A leucine in one of the target's helices sat at the centre of the starting antibody's CDR-H2 footprint, its side chain covered by hydrophobic residues and its backbone held by hydrogen bonds. The target was an excisionase family DNA-binding protein from Nocardia, possibly just one domain of it, and the binder was an antibody Fv.

Target sequence: MTTNADDAMRRLITEPTVSVEDTARLLGIGRSTVYAAVKSGEMPSIRVRSRVRIPSNWVRHMLLLGGDLELSVIE

Starting Fv: VH: EVQLLESGGGLVQPGGSLRLSCAASGFTLSDYAMAWVRQAPGKGLEWVSRILPRENFTHYADSVKGRFTISRDNSKNTLYLQMNSLRAEDTAVYYCAGPGYSYDPSTGRWRPVQLGHWGQGTLVTVSS VL: DIQMTQSPSSLSASVGDRVTITCRASQSVSSYLAWYQQKPGKAPKLLIYKASNLYTGVPSRFSGSGSGTEFSLTISGLQPDDFATYYCQQLLSLPWTFGQGTKVEIK

This is the structural model for those sequences.
Amino acid sequence: MTTNADDAMRRLITEPTVSVEDTARLLGIGRSTVYAAVKSGEMPSIRVRSRVRIPSNWVRHMLLLGGDLELSVIE
Amino acid sequence: EVQLLESGGGLVQPGGSLRLSCAASGFTLSDYAMAWVRQAPGKGLEWVSRILPRENFTHYADSVKGRFTISRDNSKNTLYLQMNSLRAEDTAVYYCAGPGYSYDPSTGRWRPVQLGHWGQGTLVTVSS
Amino acid sequence: DIQMTQSPSSLSASVGDRVTITCRASQSVSSYLAWYQQKPGKAPKLLIYKASNLYTGVPSRFSGSGSGTEFSLTISGLQPDDFATYYCQQLLSLPWTFGQGTKVEIK
């Protein structure tokens, strides 16, 4: 049985970028805080078409999860 | 060698305030997620607060939200928990917890681990 | 919130015994579960991270297993030093939550 948190974590581990919504859920902050951090340069981002995406490696580093499941590049 | 040392606990009346400190050595505190976890006498563990490497990425248990503030002072390598409007149910030993690294022999790499180091705790007693 | 339920709440065992403590999550935590040992008057110590990985410095008689909603901590060949209370904790989502604890008493 999966949850929104479980799905967000799975995407974080398997995808090179994550959405603003997933980032907010994973870091435990509001979506507006994510957008503000992106705007200020405190959080890296890229644009994919019209969407803001956050590099998964950055989010994993914030949460002490590393790169892939257990073998990511260590900070 | 990593060390975390809590201080600032004591006896306080309901409605009062205390600030707990957690001095870190052996690592740069601002580079890692840090947490406060408490344990009421004879009870289990309860997560209280977390701060990520950013100042405004803070999180609180519902029982303390609005009353407690987690922060850090990078120049002193110290984590804080400001506790206001204290209640009897806040009586507990308060632990500071932070990162650890564990060697994984199957990969030959050190892996970051949440809550791998804990301080010895500081007792907060809220009593009239 | 994800509730973590441990069983048993306490147990007594002899040196050399194999003991197993279980932890059940109210919803999936994938493998984001840790086990801690706590002795009276001391801080918790991490034993197992991410359900089954032995933390550095922890004796190999400790092992963890499980994923999703059911997890176990096993002590193979219980030693006098293992008298303690054991907690599981999920780290998938906030609020991070702990099990109620399992007290292991050595006969």

Every structure here was modelled, and each effect on binding was judged by computation from the predicted interface, never measured. Antibody residues carry VH or VL and are numbered sequentially along each chain; unlabelled residues are the target's.

That leucine was Leu27. Nearby, CDR-H1 and CDR-H3 converged on Leu64, while VL rested against the N-terminal region. Each variant was built on and compared with the template, the best design up to that point.

The first variant combined VH F57Y/P99D with VL L92A. VH Phe57 had lain against Leu27, Ile29, Thr33, Met43 and Met62, VH Pro99 had grazed Leu64, and VL Leu92 had covered Ala5, Asp6 and Met9. The variant was predicted to bind worse and could not be placed reliably. Adding a hydroxyl and a charge near hydrophobic surfaces may have hurt, as may trimming the leucine.

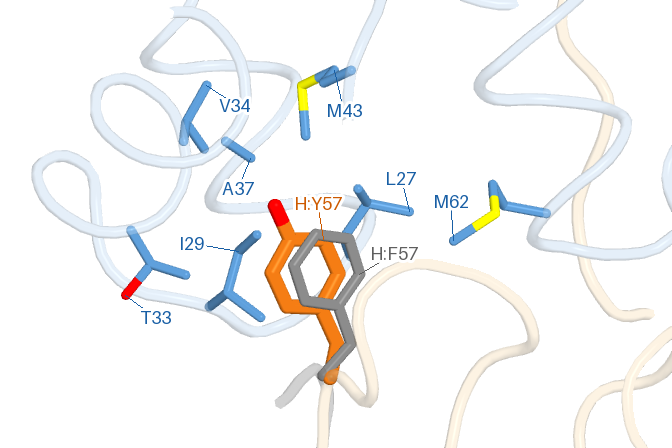
VH F57Y laid onto the template's pose near Leu27, Ile29 and Met43, with the old side chain gray, the new one orange and target residues blue. Throughout, dashed lines are the polar contacts of just the one model drawn; only those that persist from model to model count as bonds in the text.

In VH D31E/E55V/W110Y, VH Asp31 had only brushed His61, VH Trp110 had brushed Ile74, and VH Glu55 had lacked a steady partner. The modelled interface improved, and this became the template. VH Val55 now met Glu42 and VH Tyr110 met Val73, while VH Glu31 stayed marginal and VH Phe57 lost Met62. Removing a negative charge near Glu42 plausibly helped, though the swaps were not tested separately.

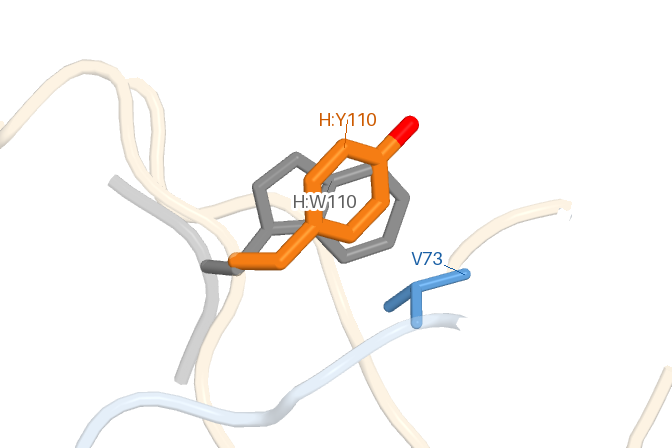
VH W110Y beside Val73.

VH P112F with VL L92V replaced a proline resting on Leu64 and Leu71 and the leucine over Ala5, Asp6 and Met9. This variant ranked far lower, with no dependable pose. Phenylalanine lacks proline's backbone constraint and may have unsettled CDR-H3, while valine may have fallen short of the N-terminal helix.

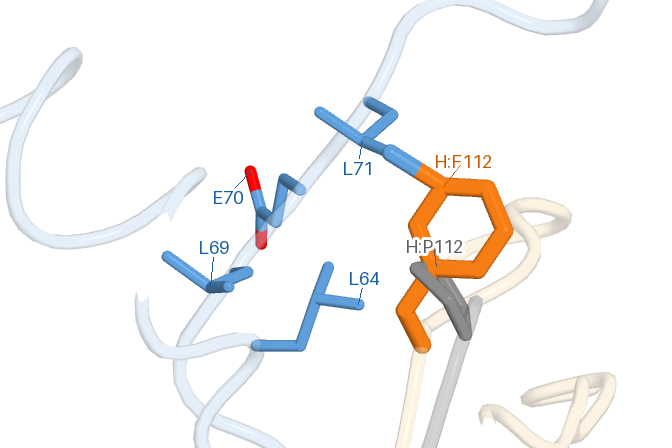
VH P112F near Leu64, Leu69 and Leu71.

VH L52F/F57M came next, again with VL L92V. VH Leu52 had touched Leu27 and Met62, VH Phe57 the patch of Leu27, Ile29, Thr33 and Met43, and VL Leu92 the N-terminal helix. Predicted binding was much worse, and the docking was uncertain. All the new side chains were hydrophobic, which suggested that shape mattered as well as greasiness.

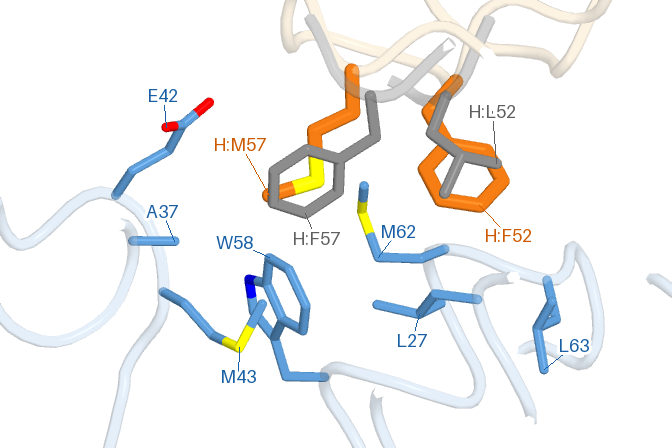
VH F57M and L52F around Leu27, Met43 and Met62.

VH Y32I/Y110H/P112I changed the VH Tyr32 contact with Leu64, the VH Tyr110 contact with Val73, and the VH Pro112 contacts with Leu64 and Leu71. The swaps were expected to reduce affinity. No trustworthy pose emerged, perhaps because β-branched isoleucines could not reproduce the way the tyrosine and proline rings enclosed Leu64.

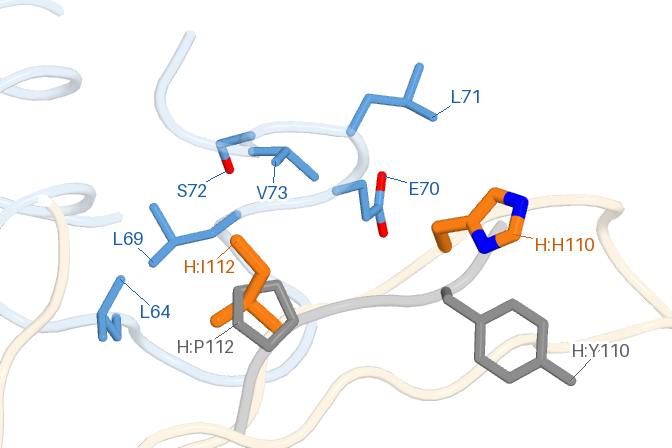
VH P112I and Y110H along Leu64, Leu71 and Val73.

With VH L52Y/R54F, aromatic rings replaced a leucine lying on Leu27 and Met62 and an arginine that skimmed His61. The variant ranked lower and its position on the target was unresolved. Tyrosine may have been too bulky for the leucine's space, although the phenylalanine could have contributed.

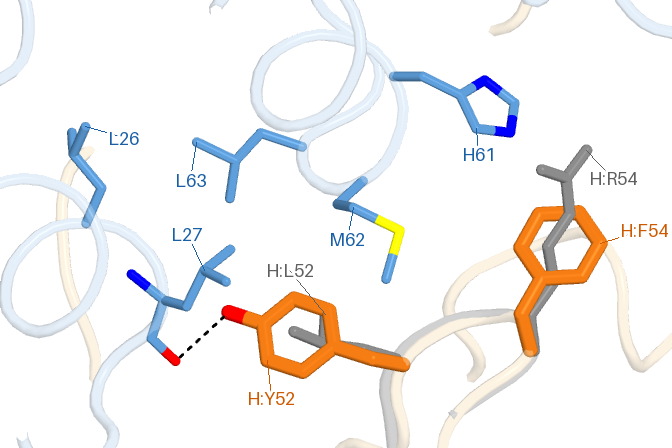
VH L52Y and R54F near Leu27, His61 and Met62.

VH Y32I/L52H/F57V altered the tyrosine on Leu64, the leucine on Leu27 and Met62, and the phenylalanine spanning Leu27 to Met43. The modelled interface deteriorated sharply, leaving no credible arrangement. Histidine brought polarity to a nonpolar patch, and valine probably covered too little of it.

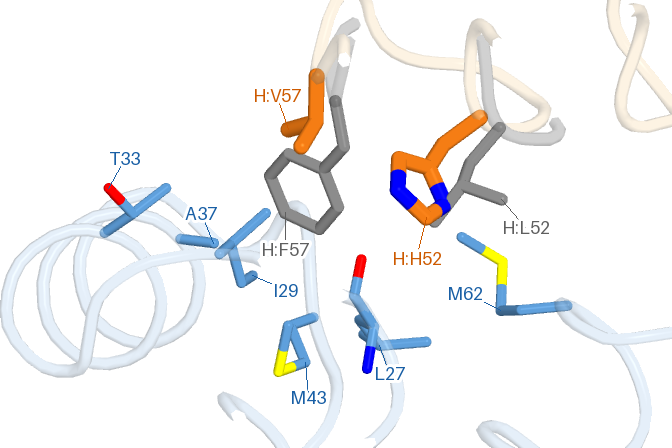
VH F57V and L52H laid onto the template's pose, with Leu27, Ile29, Met43 and Met62.

VH L52I/G100L exchanged the leucine against Leu27 and Met62 for its isomer and added a side chain at VH Gly100, which had no lasting contact. The pair was predicted to bind far worse, without a settled pose. Isoleucine's earlier branch might have fitted poorly, or CDR-H3 might have needed the glycine's small size and backbone freedom.

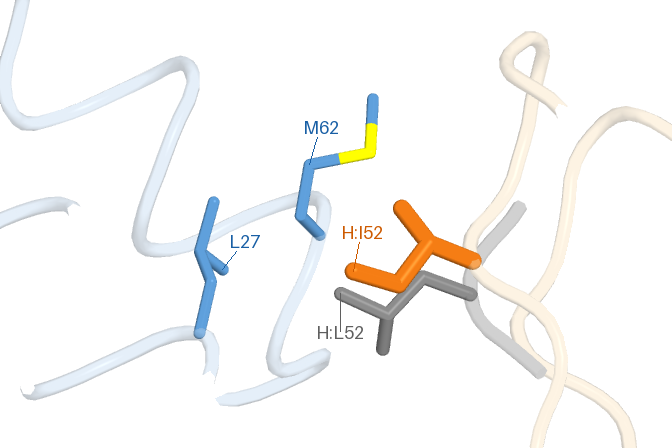
VH L52I beside Leu27 and Met62.

VH F57V/H59Y/G100P replaced the same glycine and the phenylalanine on the Leu27 patch, along with VH His59, which had leaned on Gly28 and hydrogen-bonded to the backbone of Leu27 and Gly28. A large drop in affinity was expected. The complex could not be modelled with confidence. Tyrosine's longer reach probably could not reproduce those bonds, and the valine and proline were suspects too.

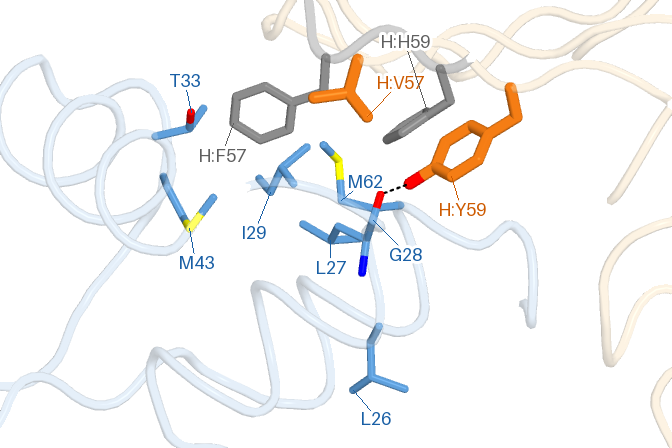
VH F57V and H59Y near Leu27, Gly28 and Ile29.

Before VH Y101F/Y110W/Q114L, VH Tyr101 had touched Leu71 and VH Tyr110 had touched Val73, while VH Gln114 lay on Leu64 and hydrogen-bonded to the Leu63 backbone. This variant ranked lower. The pose shifted, neither new aromatic kept a steady contact, and VH Leu114 lay against Leu65 instead. Removing these polar groups may have loosened the placement of CDR-H3.

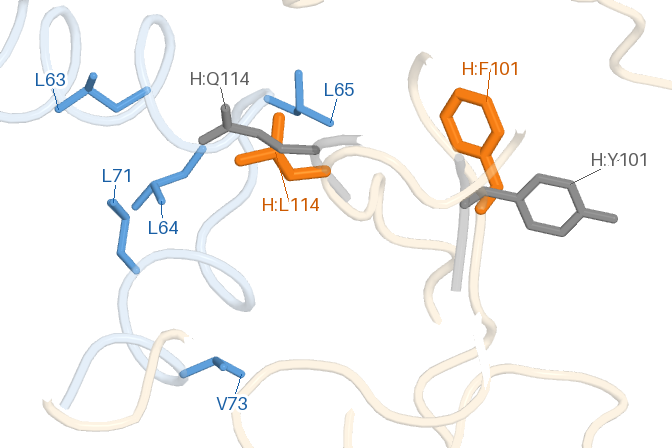
VH Q114L and Y101F with Leu63, Leu64, Leu65 and Leu71.

VH A33L with VL W96Y changed an alanine that just reached Met62 and a tryptophan with no regular partner. The variant was predicted to bind far better and became the template. VH Leu33 settled against Leu64, VL Tyr96 grazed Leu63, and the VH Glu31 backbone gained a hydrogen bond to His61. Contacts from VH Tyr110 to Val73 and VL Gln27 to Thr3 disappeared. The leucine probably filled a hydrophobic gap, and the smaller VL ring may have made room.

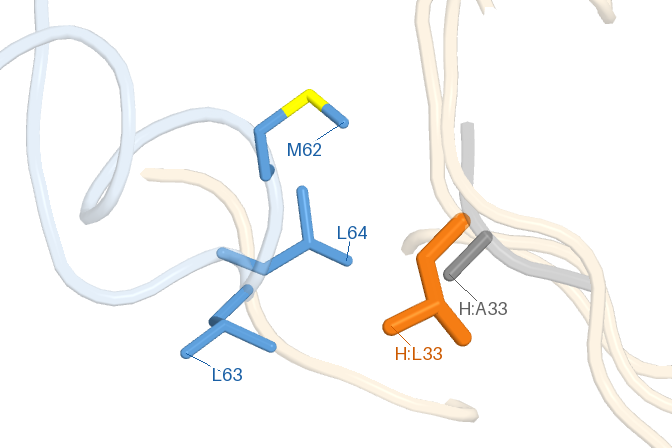
VH A33L facing Met62, Leu63 and Leu64.

VH L33A/Y101F took that leucine off Leu64 and removed the hydroxyl from VH Tyr101, which now touched Ile74. The modelled interface deteriorated greatly. The pose moved, VH Ala33 only skimmed Met62 and Leu64, and VH Phe101 had no steady contact. This supported a role for the leucine without isolating it, since Y101F had also accompanied the earlier shift in pose.

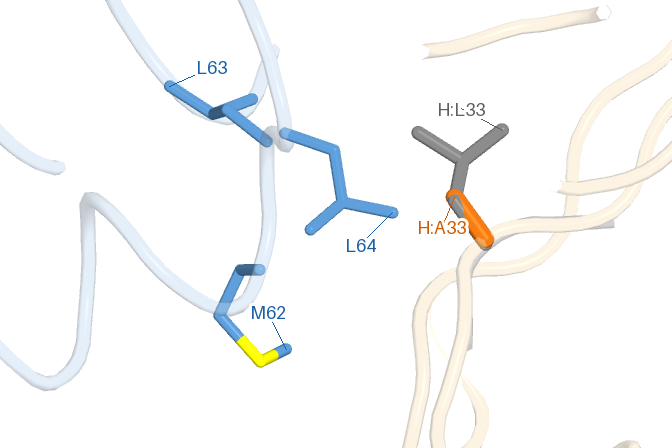
VH L33A facing Met62, Leu63 and Leu64.

VH V55T/Y110Q put polar residues in place of the valine on Glu42 and a tyrosine by then only brushing Leu69. Predicted binding was essentially unchanged, and the template stayed. VH Thr55 kept the Glu42 contact, while VH Gln110 had no consistent partner. Apparently a small neutral residue sufficed beside Glu42, and the aromatic ring was dispensable in this template.

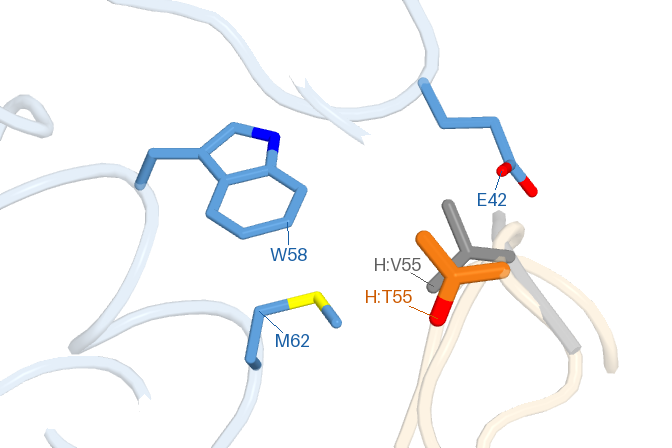
VH V55T near Glu42, Trp58 and Met62.

VH S30D/L115G involved residues that had no steady hold on the target. The pair was expected to enhance affinity and was carried forward as the template. Neither new residue made a lasting contact, while VH Leu52 lost Met62 and VH Gln114 lost its bond to the Leu63 backbone. The contacts did not explain the gain; a change in loop conformation was one possibility.

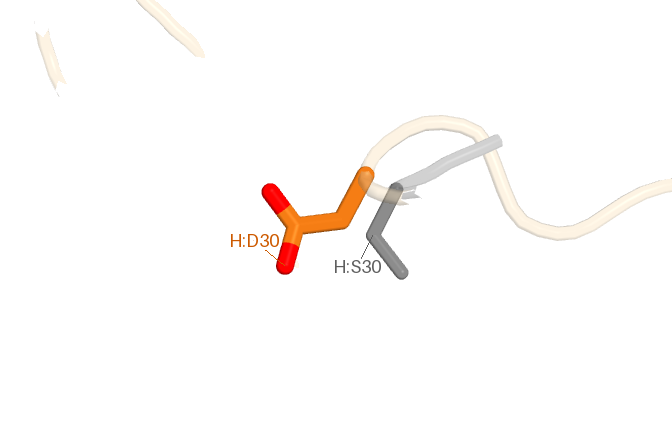
VH S30D, with no target residue close enough to be drawn.

In VH Y101L/V113T, the outgoing tyrosine no longer had a stable contact, and the valine only grazed Leu64. The variant was predicted to bind worse. VH Leu101 likewise had no partner and VH Thr113 still grazed Leu64, so the contacts offered no explanation. VH Tyr101 may have supported the loop itself.

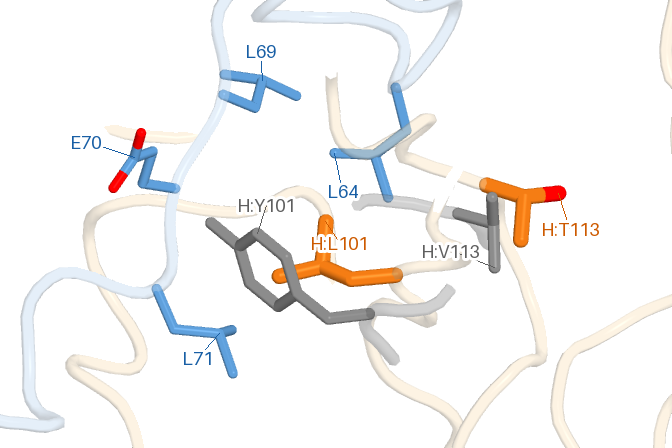
VH V113T and Y101L near Leu64, Leu69 and Leu71.

VH R50K/F57D replaced the arginine bonded to the Leu27 backbone and the phenylalanine over Leu27, Ile29, Thr33 and Met43. It ranked much lower, and no reliable complex was obtained. Burying a carboxylate on that largely nonpolar patch was probably costly, and lysine may not have matched arginine's hydrogen-bonding geometry.

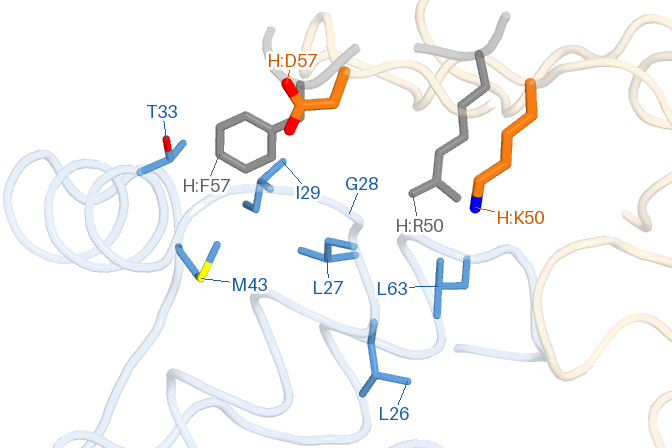
VH F57D and R50K around Leu27, Ile29 and Met43.

VH R54W with VL L92V changed an arginine now without a steady partner and the leucine on Asp6 and Met9. The swaps were expected to reduce affinity greatly. Yet VH Trp54 lay against Trp58, His61 and Met62, VH Leu52 regained Met62, and VH Arg111 and VH Gln114 bonded to the backbones of Gly66 and Leu63, respectively. Meanwhile, VL Val92 hardly reached Met9 and VH Phe57 lost Leu27. Those losses seemingly outweighed the added contacts.

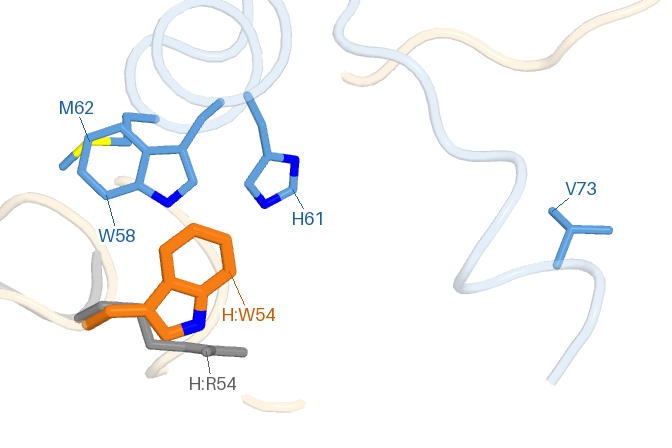
VH R54W beside Trp58, His61 and Met62.

VH L33F/R50Q/P53Y replaced the leucine now on Leu63 and Leu64, the arginine holding the Leu27 backbone, and a proline on Met62. The modelled interface deteriorated severely, with no convincing pose. The larger rings may have crowded the stretch from Met62 to Leu64, and glutamine may have been too short to keep the bond.

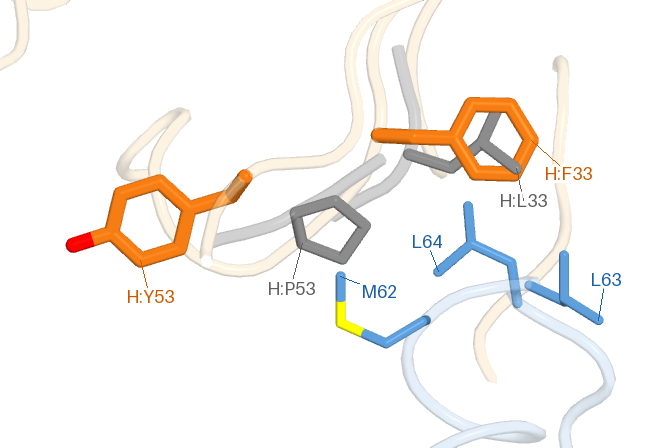
VH L33F and P53Y against Met62, Leu63 and Leu64.

The best design carried VH S30D/D31E/A33L/E55V/W110Y/L115G and VL W96Y. It ranked far higher than the start and had a confidently modelled interface.

Final Fv: VH: EVQLLESGGGLVQPGGSLRLSCAASGFTLDEYLMAWVRQAPGKGLEWVSRILPRVNFTHYADSVKGRFTISRDNSKNTLYLQMNSLRAEDTAVYYCAGPGYSYDPSTGRYRPVQGGHWGQGTLVTVSS VL: DIQMTQSPSSLSASVGDRVTITCRASQSVSSYLAWYQQKPGKAPKLLIYKASNLYTGVPSRFSGSGSGTEFSLTISGLQPDDFATYYCQQLLSLPYTFGQGTKVEIK

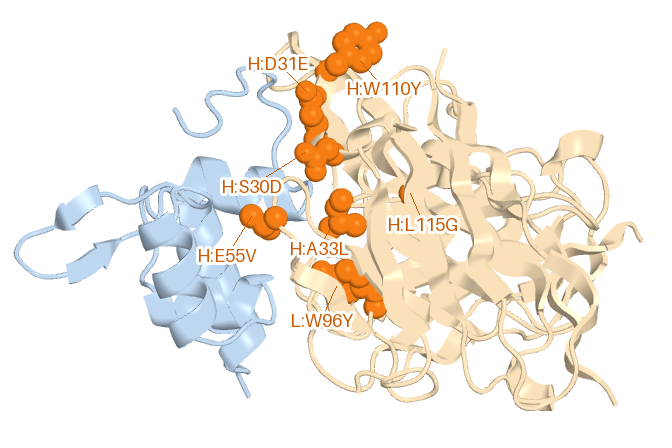
The whole final complex, with the target pale blue, the binder pale orange and the side chains that differ from the start as orange spheres.

Overall, the predictions favored closely fitted hydrophobic side chains on three patches, though swaps made in groups left individual contributions uncertain. Around Leu27, they favored VH Phe57 and VH Leu52, with VH Arg50 and VH His59 bonding to the target's backbone. Along Met62 to Leu64, they favored a mid-sized aliphatic residue, VH Leu33, alongside VH Tyr32, VH Pro53, VH Pro112 and VH Gln114. At Asp6 and Met9, they favored the full reach of VL Leu92, with VL Tyr32 on Met9 and Leu65. At the rim, valine or threonine suited VH 55 beside Glu42, and the final model added a salt bridge from VH Arg109 to Asp68.

The predictions argued against shortening VL Leu92, reshaping VH Leu52, making VH Phe57 smaller or more polar, and replacing VH Gly100, VH Tyr101 or the contacting prolines. Extra contacts at the edge did not improve predicted binding when the central ones were weakened.